# Side-chain swaps in a minibinder against a Pseudomonas RepL domain protein

The target was the plasmid replication protein RepL domain-containing protein from Pseudomonas.

Target sequence: MNIENRRYIKLPTSDKALEALCKVALTKHSAHTLLIKLCTAADKTETGLHVVYTDKAEIMKWMDCTSENVRRCMNVLIEQKLIAVEHNKAHGMMWIEVKFLNL

Starting binder sequence: GPRETLKKLFKELENQDEVTATIPVSAGIMGEYIREIQIYILQSFKAAKPGENPKYDIYIQEKIDGIVPVILEITESDGIVKTLIIEFEL

Folding the sequences together gives this model.
Amino acid sequence: MNIENRRYIKLPTSDKALEALCKVALTKHSAHTLLIKLCTAADKTETGLHVVYTDKAEIMKWMDCTSENVRRCMNVLIEQKLIAVEHNKAHGMMWIEVKFLNL
Amino acid sequence: GPRETLKKLFKELENQDEVTATIPVSAGIMGEYIREIQIYILQSFKAAKPGENPKYDIYIQEKIDGIVPVILEITESDGIVKTLIIEFEL
Repeated sequence: MNIENRRYIKLPTSDKALEALCKVALTKHSAHTLLIKLCTAADKTETGLHVVYTDKAEIMKWMDCTSENVRRCMNVLIEQKLIAVEHNKAHGMMWIEVKFLNL
Repeated sequence: GPRETLKKLFKELENQDEVTATIPVSAGIMGEYIREIQIYILQSFKAAKPGENPKYDIYIQEKIDGIVPVILEITESDGIVKTLIIEFEL
């Protein structure tokens, strides 16, 4: 099958990146799944950051899970410094920087 | 499960340069497969002798018609390239 003409994302495969992914998975399996989904959803900014603009409801749909589970997954990634979140409280939206993609 | 399926696919890859599989899964199970691939790579790095480490590249391609291709490219130290292509049907 020829799939070379499709848009893609390359996951980091350095030792540092792989150890971070394993640590996430050992902490909470669904947090690893969320990280992968964020990687596929991210847009690169002019400054080289990888950002997702989304809300909790959309993440709940991606993960097919409760808002509590989304919060727990997000917290694992934040505590391990793989993402950073800035809230747009007026609209219930979040800018999520996917720091993992720059490892 | 994903671990057992991947073991079979990696065994096939020992005997051919390209292996392709189509696997119907949920998004969560696709994540489990990707996690197992990443664990496989890490274990391979830990077992490799100096100068014998393969290069690994993982690509996730856009979903088209319900299919998300995930490609693992393994470049051996001698330059031989092996490719595992998993087409996840979501």

All structures and outcomes came from a computer model's assessment of the interface, with nothing measured in a laboratory.

## Glutamine 38 to phenylalanine, isoleucine 60 to phenylalanine

Where these swaps were made, the binder's predicted affinity slipped, so the starting design remained the current lead. In the binder's second helix, Gln38 had hydrogen-bonded to target His32. In its second strand, Ile60 had paired backbones with target Ile9 and rested against Leu11 and Thr40. The mutant could not be placed reliably, and neither swap could be singled out.

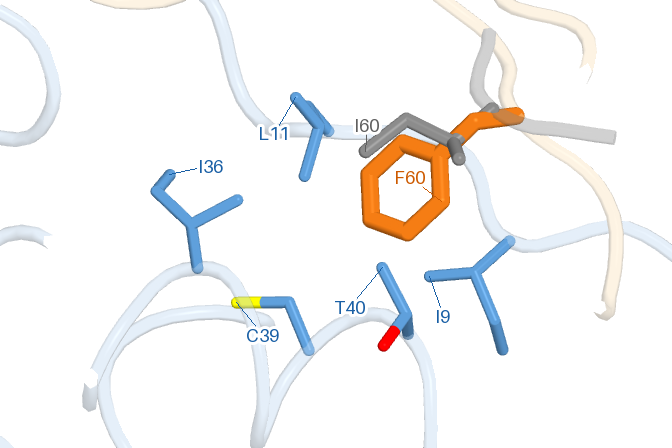
Isoleucine 60 (gray) to phenylalanine (orange), with target Ile9, Leu11, Ile36 and Thr40 in blue. These views use one predicted model apiece and draw its polar contacts as dashes; the text goes by what most predictions agree on, which may be fewer bonds.

## Isoleucine 58 to threonine

What this second-strand swap did to predicted binding was weaken it. Binder Ile58 had paired backbones with target Leu11 and lain against Leu11 and Thr13. No dependable pose emerged, but the smaller, polar threonine may have covered that patch poorly.

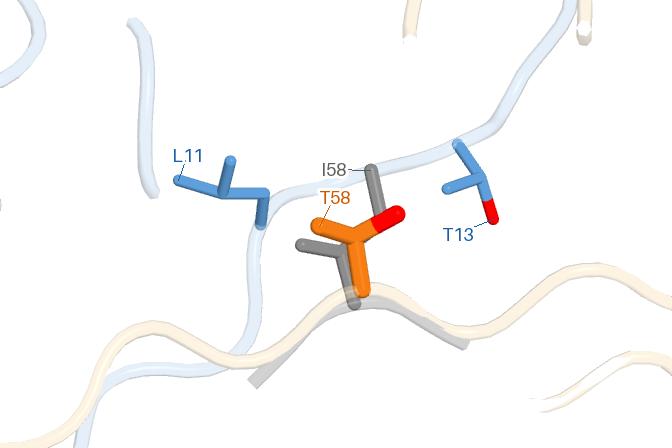
Isoleucine 58 to threonine, with target Leu11 and Thr13.

## Leucine 42 to glutamate, tyrosine 59 to phenylalanine

These swaps left the design a weaker binder in the prediction. On the binder's helix, Leu42 had met target Leu18 and Cys22, while Tyr59 on its strand had met target Tyr8 and Lys10. The mutant's placement was uncertain. Either a charge beside nonpolar residues or the lost hydroxyl could have been responsible.

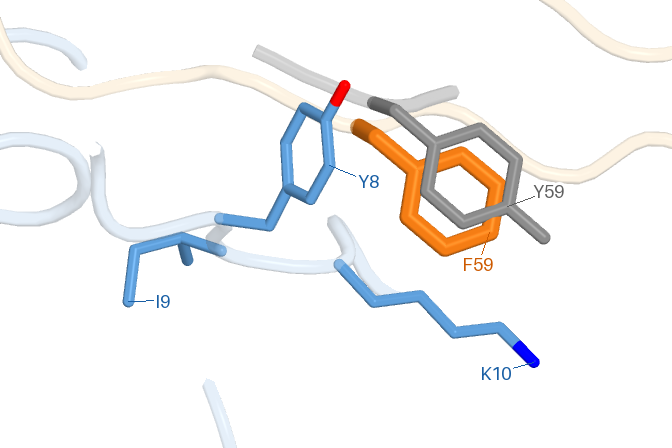
Tyrosine 59 to phenylalanine, with target Tyr8, Ile9 and Lys10.

## Isoleucine 58 to tyrosine

As for tyrosine at position 58, the mutant was predicted to bind worse than the current lead. Its pose was unresolved, though the ring may have been too bulky beside target Leu11 and Thr13.

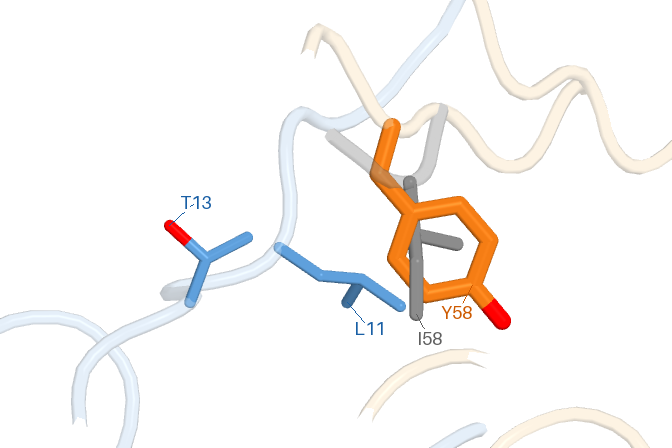
Isoleucine 58 to tyrosine, with target Leu11 and Thr13.

## Leucine 42 to proline, isoleucine 58 to leucine, glutamine 61 to glycine

With all three swaps included, the mutant was predicted to outbind the current lead, and replaced it. Binder Leu58 kept the backbone pairing and side-chain contact with target Leu11. Pro42 had no steady partner, and Gly61 only grazed the target, whereas glutamine had leaned on its Ile3 and Arg6.

The binder also shifted. Its helix lost contacts with target Leu18, His29 and His32, while its Glu62 and Ile67 gained hydrogen bonds to target Arg7 and Arg6, respectively. Glycine may have let the strand settle more closely, but no swap was tested alone.

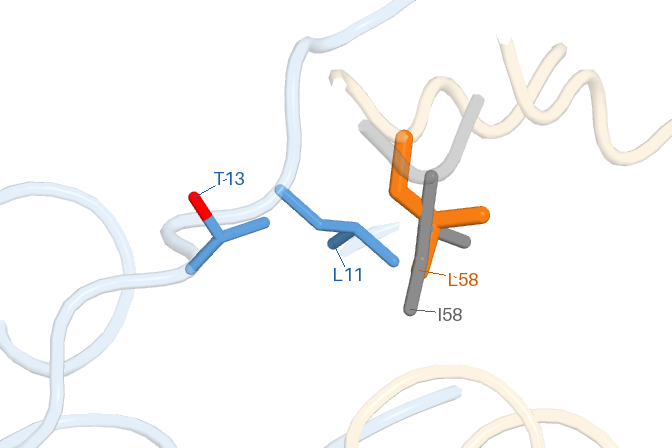
Isoleucine 58 to leucine, with target Leu11 and Thr13.

## Alanine 27 to glutamate, phenylalanine 45 to lysine

Where these second-helix swaps were made, predicted affinity climbed, and both were carried forward. Binder Glu27 formed a salt bridge with target Lys37, which alanine had scarcely reached. Binder Lys45 brushed target Thr13, whereas Phe45 had lacked a steady partner. The new charge pair was a plausible cause, though it was not isolated.

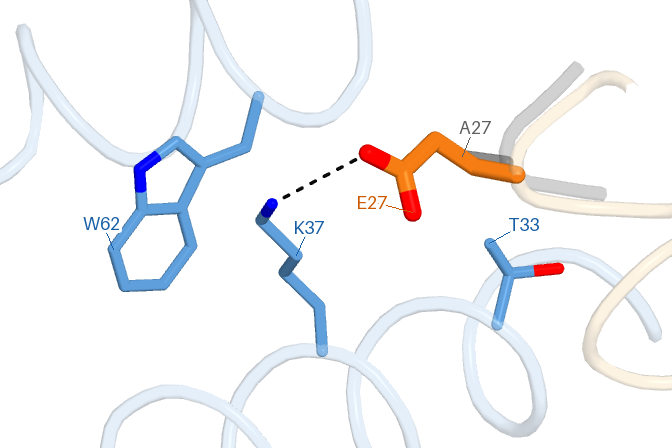
Alanine 27 to glutamate, with target Thr33, Lys37 and Trp62.

## Glutamate 32 to phenylalanine

What this second-helix swap did to modelled binding was weaken it sharply. Binder Glu32 had made no consistent target contact and the mutant had no reliable pose, so contacts did not explain the loss.

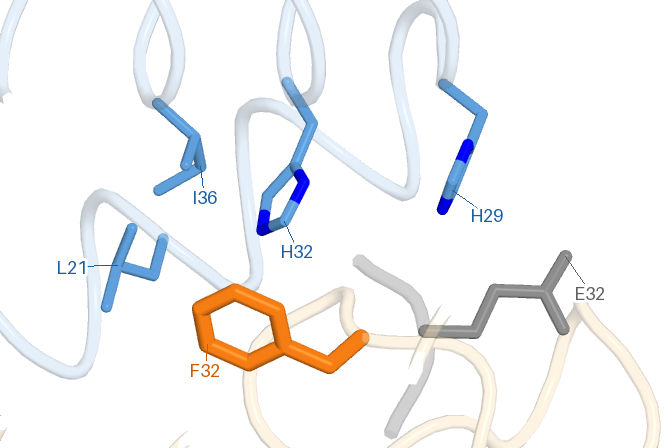
Glutamate 32 to phenylalanine, with target Leu21, His29, His32 and Ile36.

## Isoleucine 41 to tryptophan, proline 42 to aspartate, isoleucine 60 to glycine

These swaps left a far weaker predicted binder. Binder Ile41 had touched target Thr13, Pro42 target Leu18, and Ile60 target Leu11 and Thr40. No trustworthy pose was found. Added bulk, a charge near Leu18 and the loss of a nonpolar strand side chain could each have contributed.

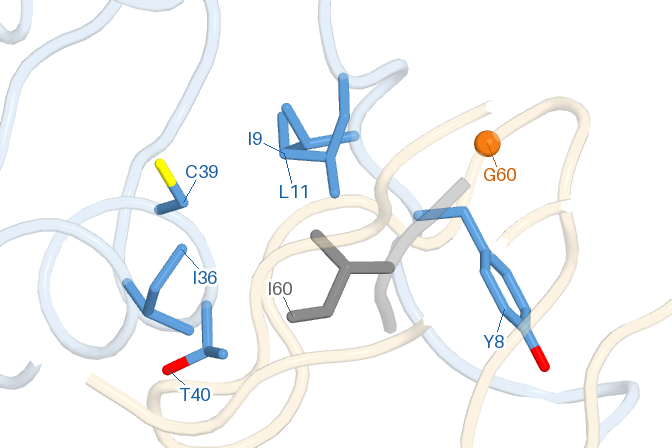
Isoleucine 60 to glycine, laid onto the earlier design's pose, with target Ile9, Leu11 and Thr40.

## Leucine 58 to tryptophan

As for tryptophan at position 58, the mutant ended up binding worse in the model. Trp58 kept the pairing with target Leu11, reached Thr13 and hydrogen-bonded to the Pro12 backbone, but binder Glu62 lost a hydrogen bond to target Arg7. Together with the tyrosine result, this suggested that large rings suited the position poorly, despite their extra reach.

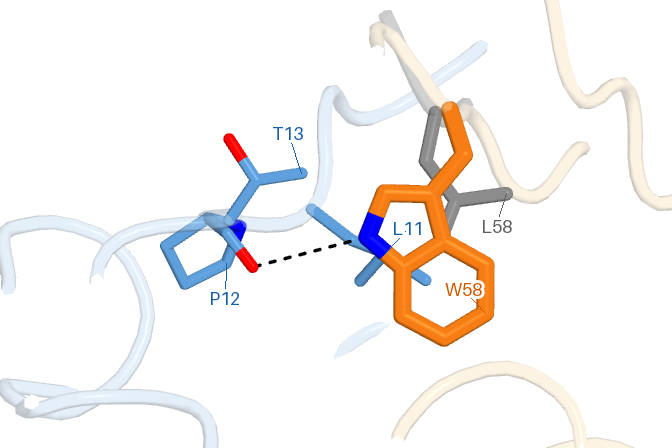
Leucine 58 to tryptophan, with target Leu11, Pro12 and Thr13.

## Isoleucine 60 to phenylalanine

With this strand swap included alone, the binder was expected to underperform the current lead by a wide margin. Phe60 retained the pairing with target Ile9 and the contact with Leu11, but met Ile36 instead of Thr40. Binder Pro42 lost target Leu18, suggesting that the ring disturbed the seating of the helix.

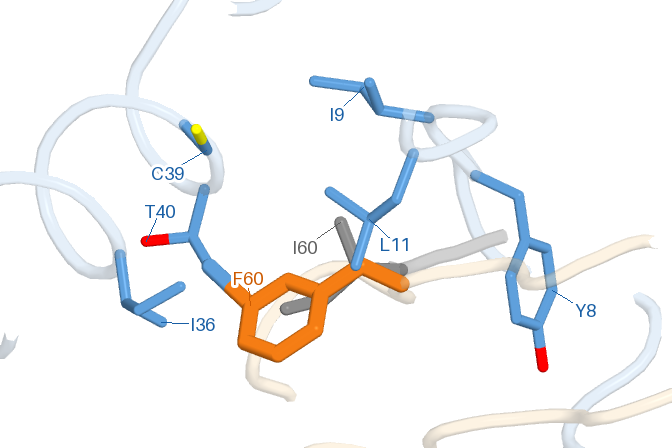
Isoleucine 60 to phenylalanine, with target Ile9, Leu11, Ile36 and Thr40.

## Glutamate 62 to tryptophan

Where this loop swap was made, computed affinity fell steeply. Trp62 still lay against target Arg6 and Arg7 and paired backbones with Arg7, but glutamate's other hydrogen bonds to them disappeared. Contacts with target Ile3 and Leu18 were also lost. A flexible acid probably suited this basic stretch better than a bulky ring.

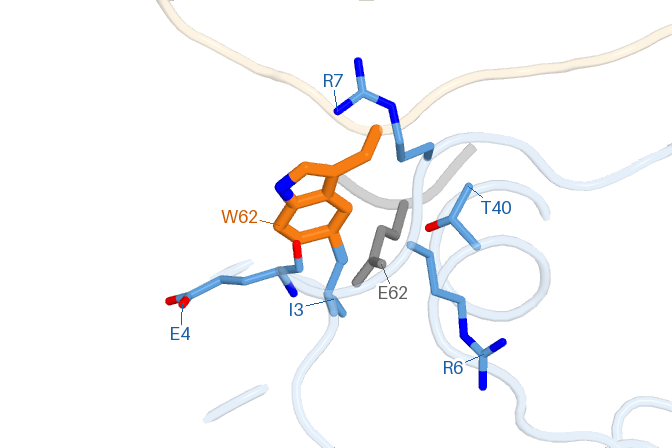
Glutamate 62 to tryptophan, with target Ile3, Arg6 and Arg7.

## Tyrosine 59 to glutamine, proline 69 to tryptophan

What these swaps did to predicted binding was weaken it greatly. Binder Tyr59 had contacted target Tyr8 and Lys10, while Pro69, in the binder's third strand, had nestled against target Ile3, Arg6 and Tyr8. Either swap could have spoiled the fit around Tyr8, but the mutant's pose was too uncertain to tell.

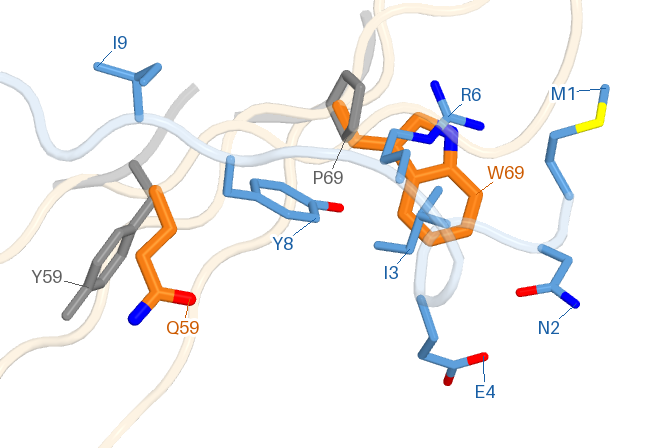
Tyrosine 59 to glutamine and proline 69 to tryptophan, laid onto the earlier design's pose, with target Ile3, Arg6 and Tyr8.

## Glycine 61 to tryptophan

This second-strand swap left a much weaker binder in the model. Gly61 had skimmed target Arg6, Arg7 and Tyr8. The mutant could not be positioned with confidence, perhaps because there was no room for an indole ring.

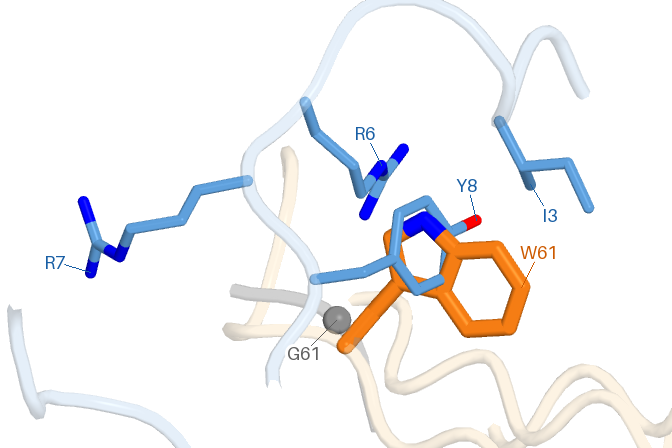
Glycine 61 to tryptophan, laid onto the earlier design's pose, with target Arg6, Arg7 and Tyr8.

## Tyrosine 59 to glutamate, glutamate 62 to tryptophan

As for this pair, the mutant was predicted to bind far worse. It gave up the ring beside target Tyr8 and Lys10 and the acid beside Arg6 and Arg7, and had no dependable pose. Binder Trp62 had been very costly alone, so the effect of Glu59 remained unknown.

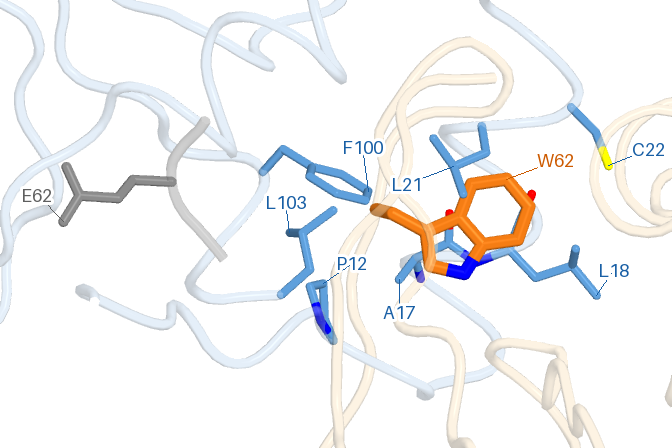
Glutamate 62 to tryptophan, with target Pro12, Leu18, Leu21 and Cys22.

## Glutamate 32 to histidine, arginine 35 to lysine, glutamate 62 to aspartate

With these swaps included, the binder was predicted to trail the current lead. On its helix, His32 gained a hydrogen bond to target His29, but Lys35 only brushed target His32, where arginine had rested. Binder Asp62 formed a salt bridge with target Arg7 but lost glutamate's side-chain bond to that residue's backbone. The shorter side chains at 35 and 62 may have cost more than the new bonds returned.

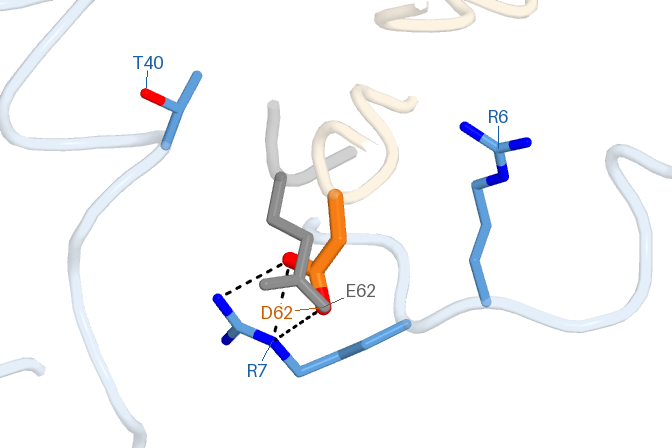
Glutamate 62 to aspartate, with target Arg6, Arg7 and Thr40.

## Aspartate 57 to tyrosine

Where this second-strand swap was made, predicted affinity dropped sharply. Binder Asp57 had formed a salt bridge with target Lys10. The mutant's pose was unreliable, but loss of that charge pair was a likely cause.

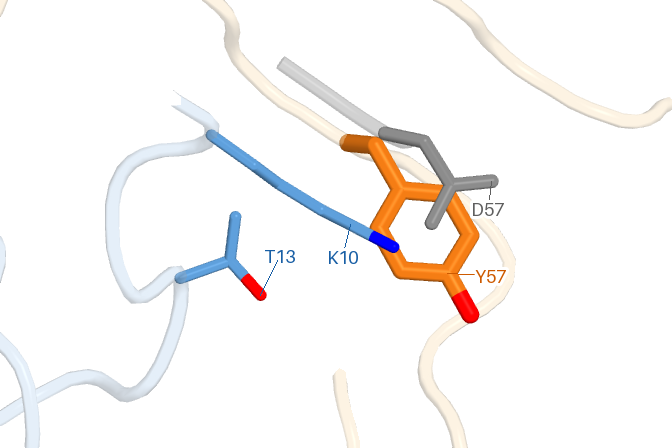
Aspartate 57 to tyrosine, with target Lys10 and Thr13.

## Glycine 61 to leucine, isoleucine 64 to glutamate

What these swaps did to computed binding was weaken it severely. Leu61 reached target Met1, Ile3, Arg6 and Tyr8, and Glu64, in the binder's loop, added a salt bridge to isoleucine's former contact with Arg6. However, binder Glu62 and Ile67 lost hydrogen bonds to target Arg7 and Arg6. Those bonds had appeared alongside Gly61, so a side chain there may have held the chains apart, although Glu64 could not be excluded.

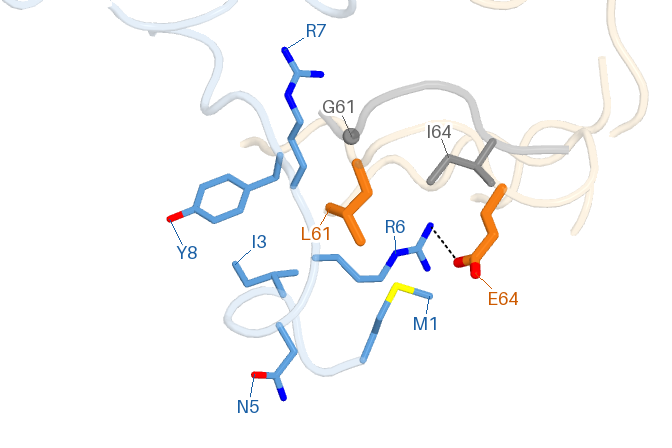
Glycine 61 to leucine and isoleucine 64 to glutamate, with target Met1, Ile3, Arg6 and Tyr8.

## Proline 42 to tyrosine

This second-helix swap left a stronger predicted binder, which became the current lead. Proline had touched only target Leu18, whereas Tyr42 spanned Leu18, Glu19 and Cys22. Binder Lys45 also gained a hydrogen bond to the backbone of target Thr13. The ring probably covered the target helix better, and removing proline may have steadied the binder's own helix.

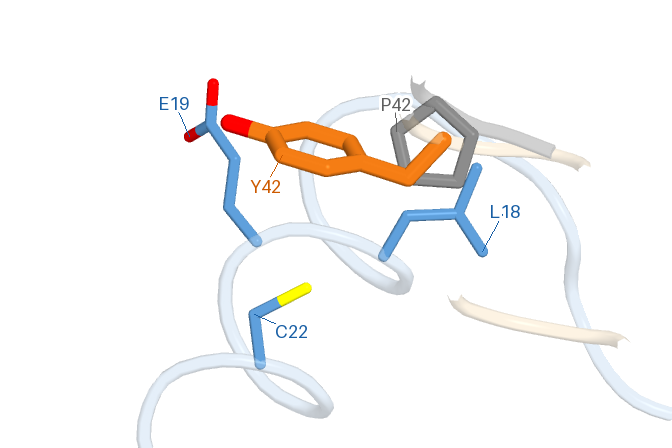
Proline 42 to tyrosine, with the old binder laid onto the new pose beside target Leu18, Glu19 and Cys22.

## The retained swaps: Glu27, Tyr42, Lys45, Leu58 and Gly61

The last mutant was the best overall and was predicted, with a confidently modelled interface, to bind far better than the starting design.

Final binder sequence: GPRETLKKLFKELENQDEVTATIPVSEGIMGEYIREIQIYIYQSKKAAKPGENPKYDLYIGEKIDGIVPVILEITESDGIVKTLIIEFEL

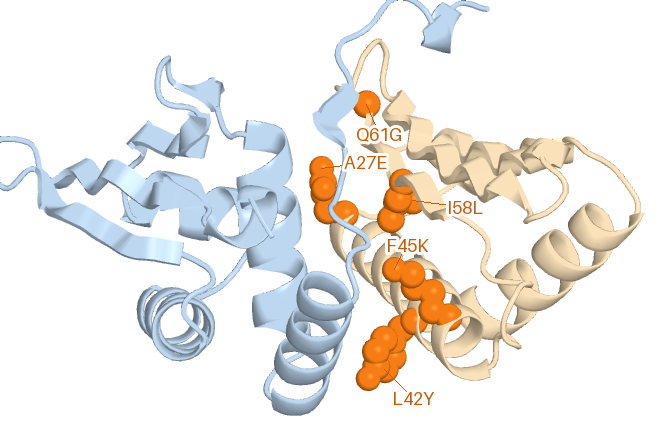
The final complex, with the target pale blue, the binder pale orange and side chains that differ from the start as orange spheres.

The predictions favored a binder strand paired with the target's backbone at Arg7, Ile9 and Leu11. Along this stretch, they favored an acid at binder position 57 for target Lys10, medium aliphatic side chains at 58 and 60, glycine at 61 and glutamate at 62. Binder Tyr59 and Pro69 contacted target Tyr8, although neither was varied alone.

On the binder's helix, the predictions favored tyrosine at 42 over proline, along with the jointly introduced Glu27 and Lys45, which ended in salt bridges with target Lys37 and Asp15. They disfavored aromatic rings at binder positions 32, 57, 58, 60, 61 and 62, threonine at 58 and, less certainly, acids at 42. Mutants that gained contacts while losing the Glu62 side-chain bond to target Arg7 were consistently predicted to bind worse.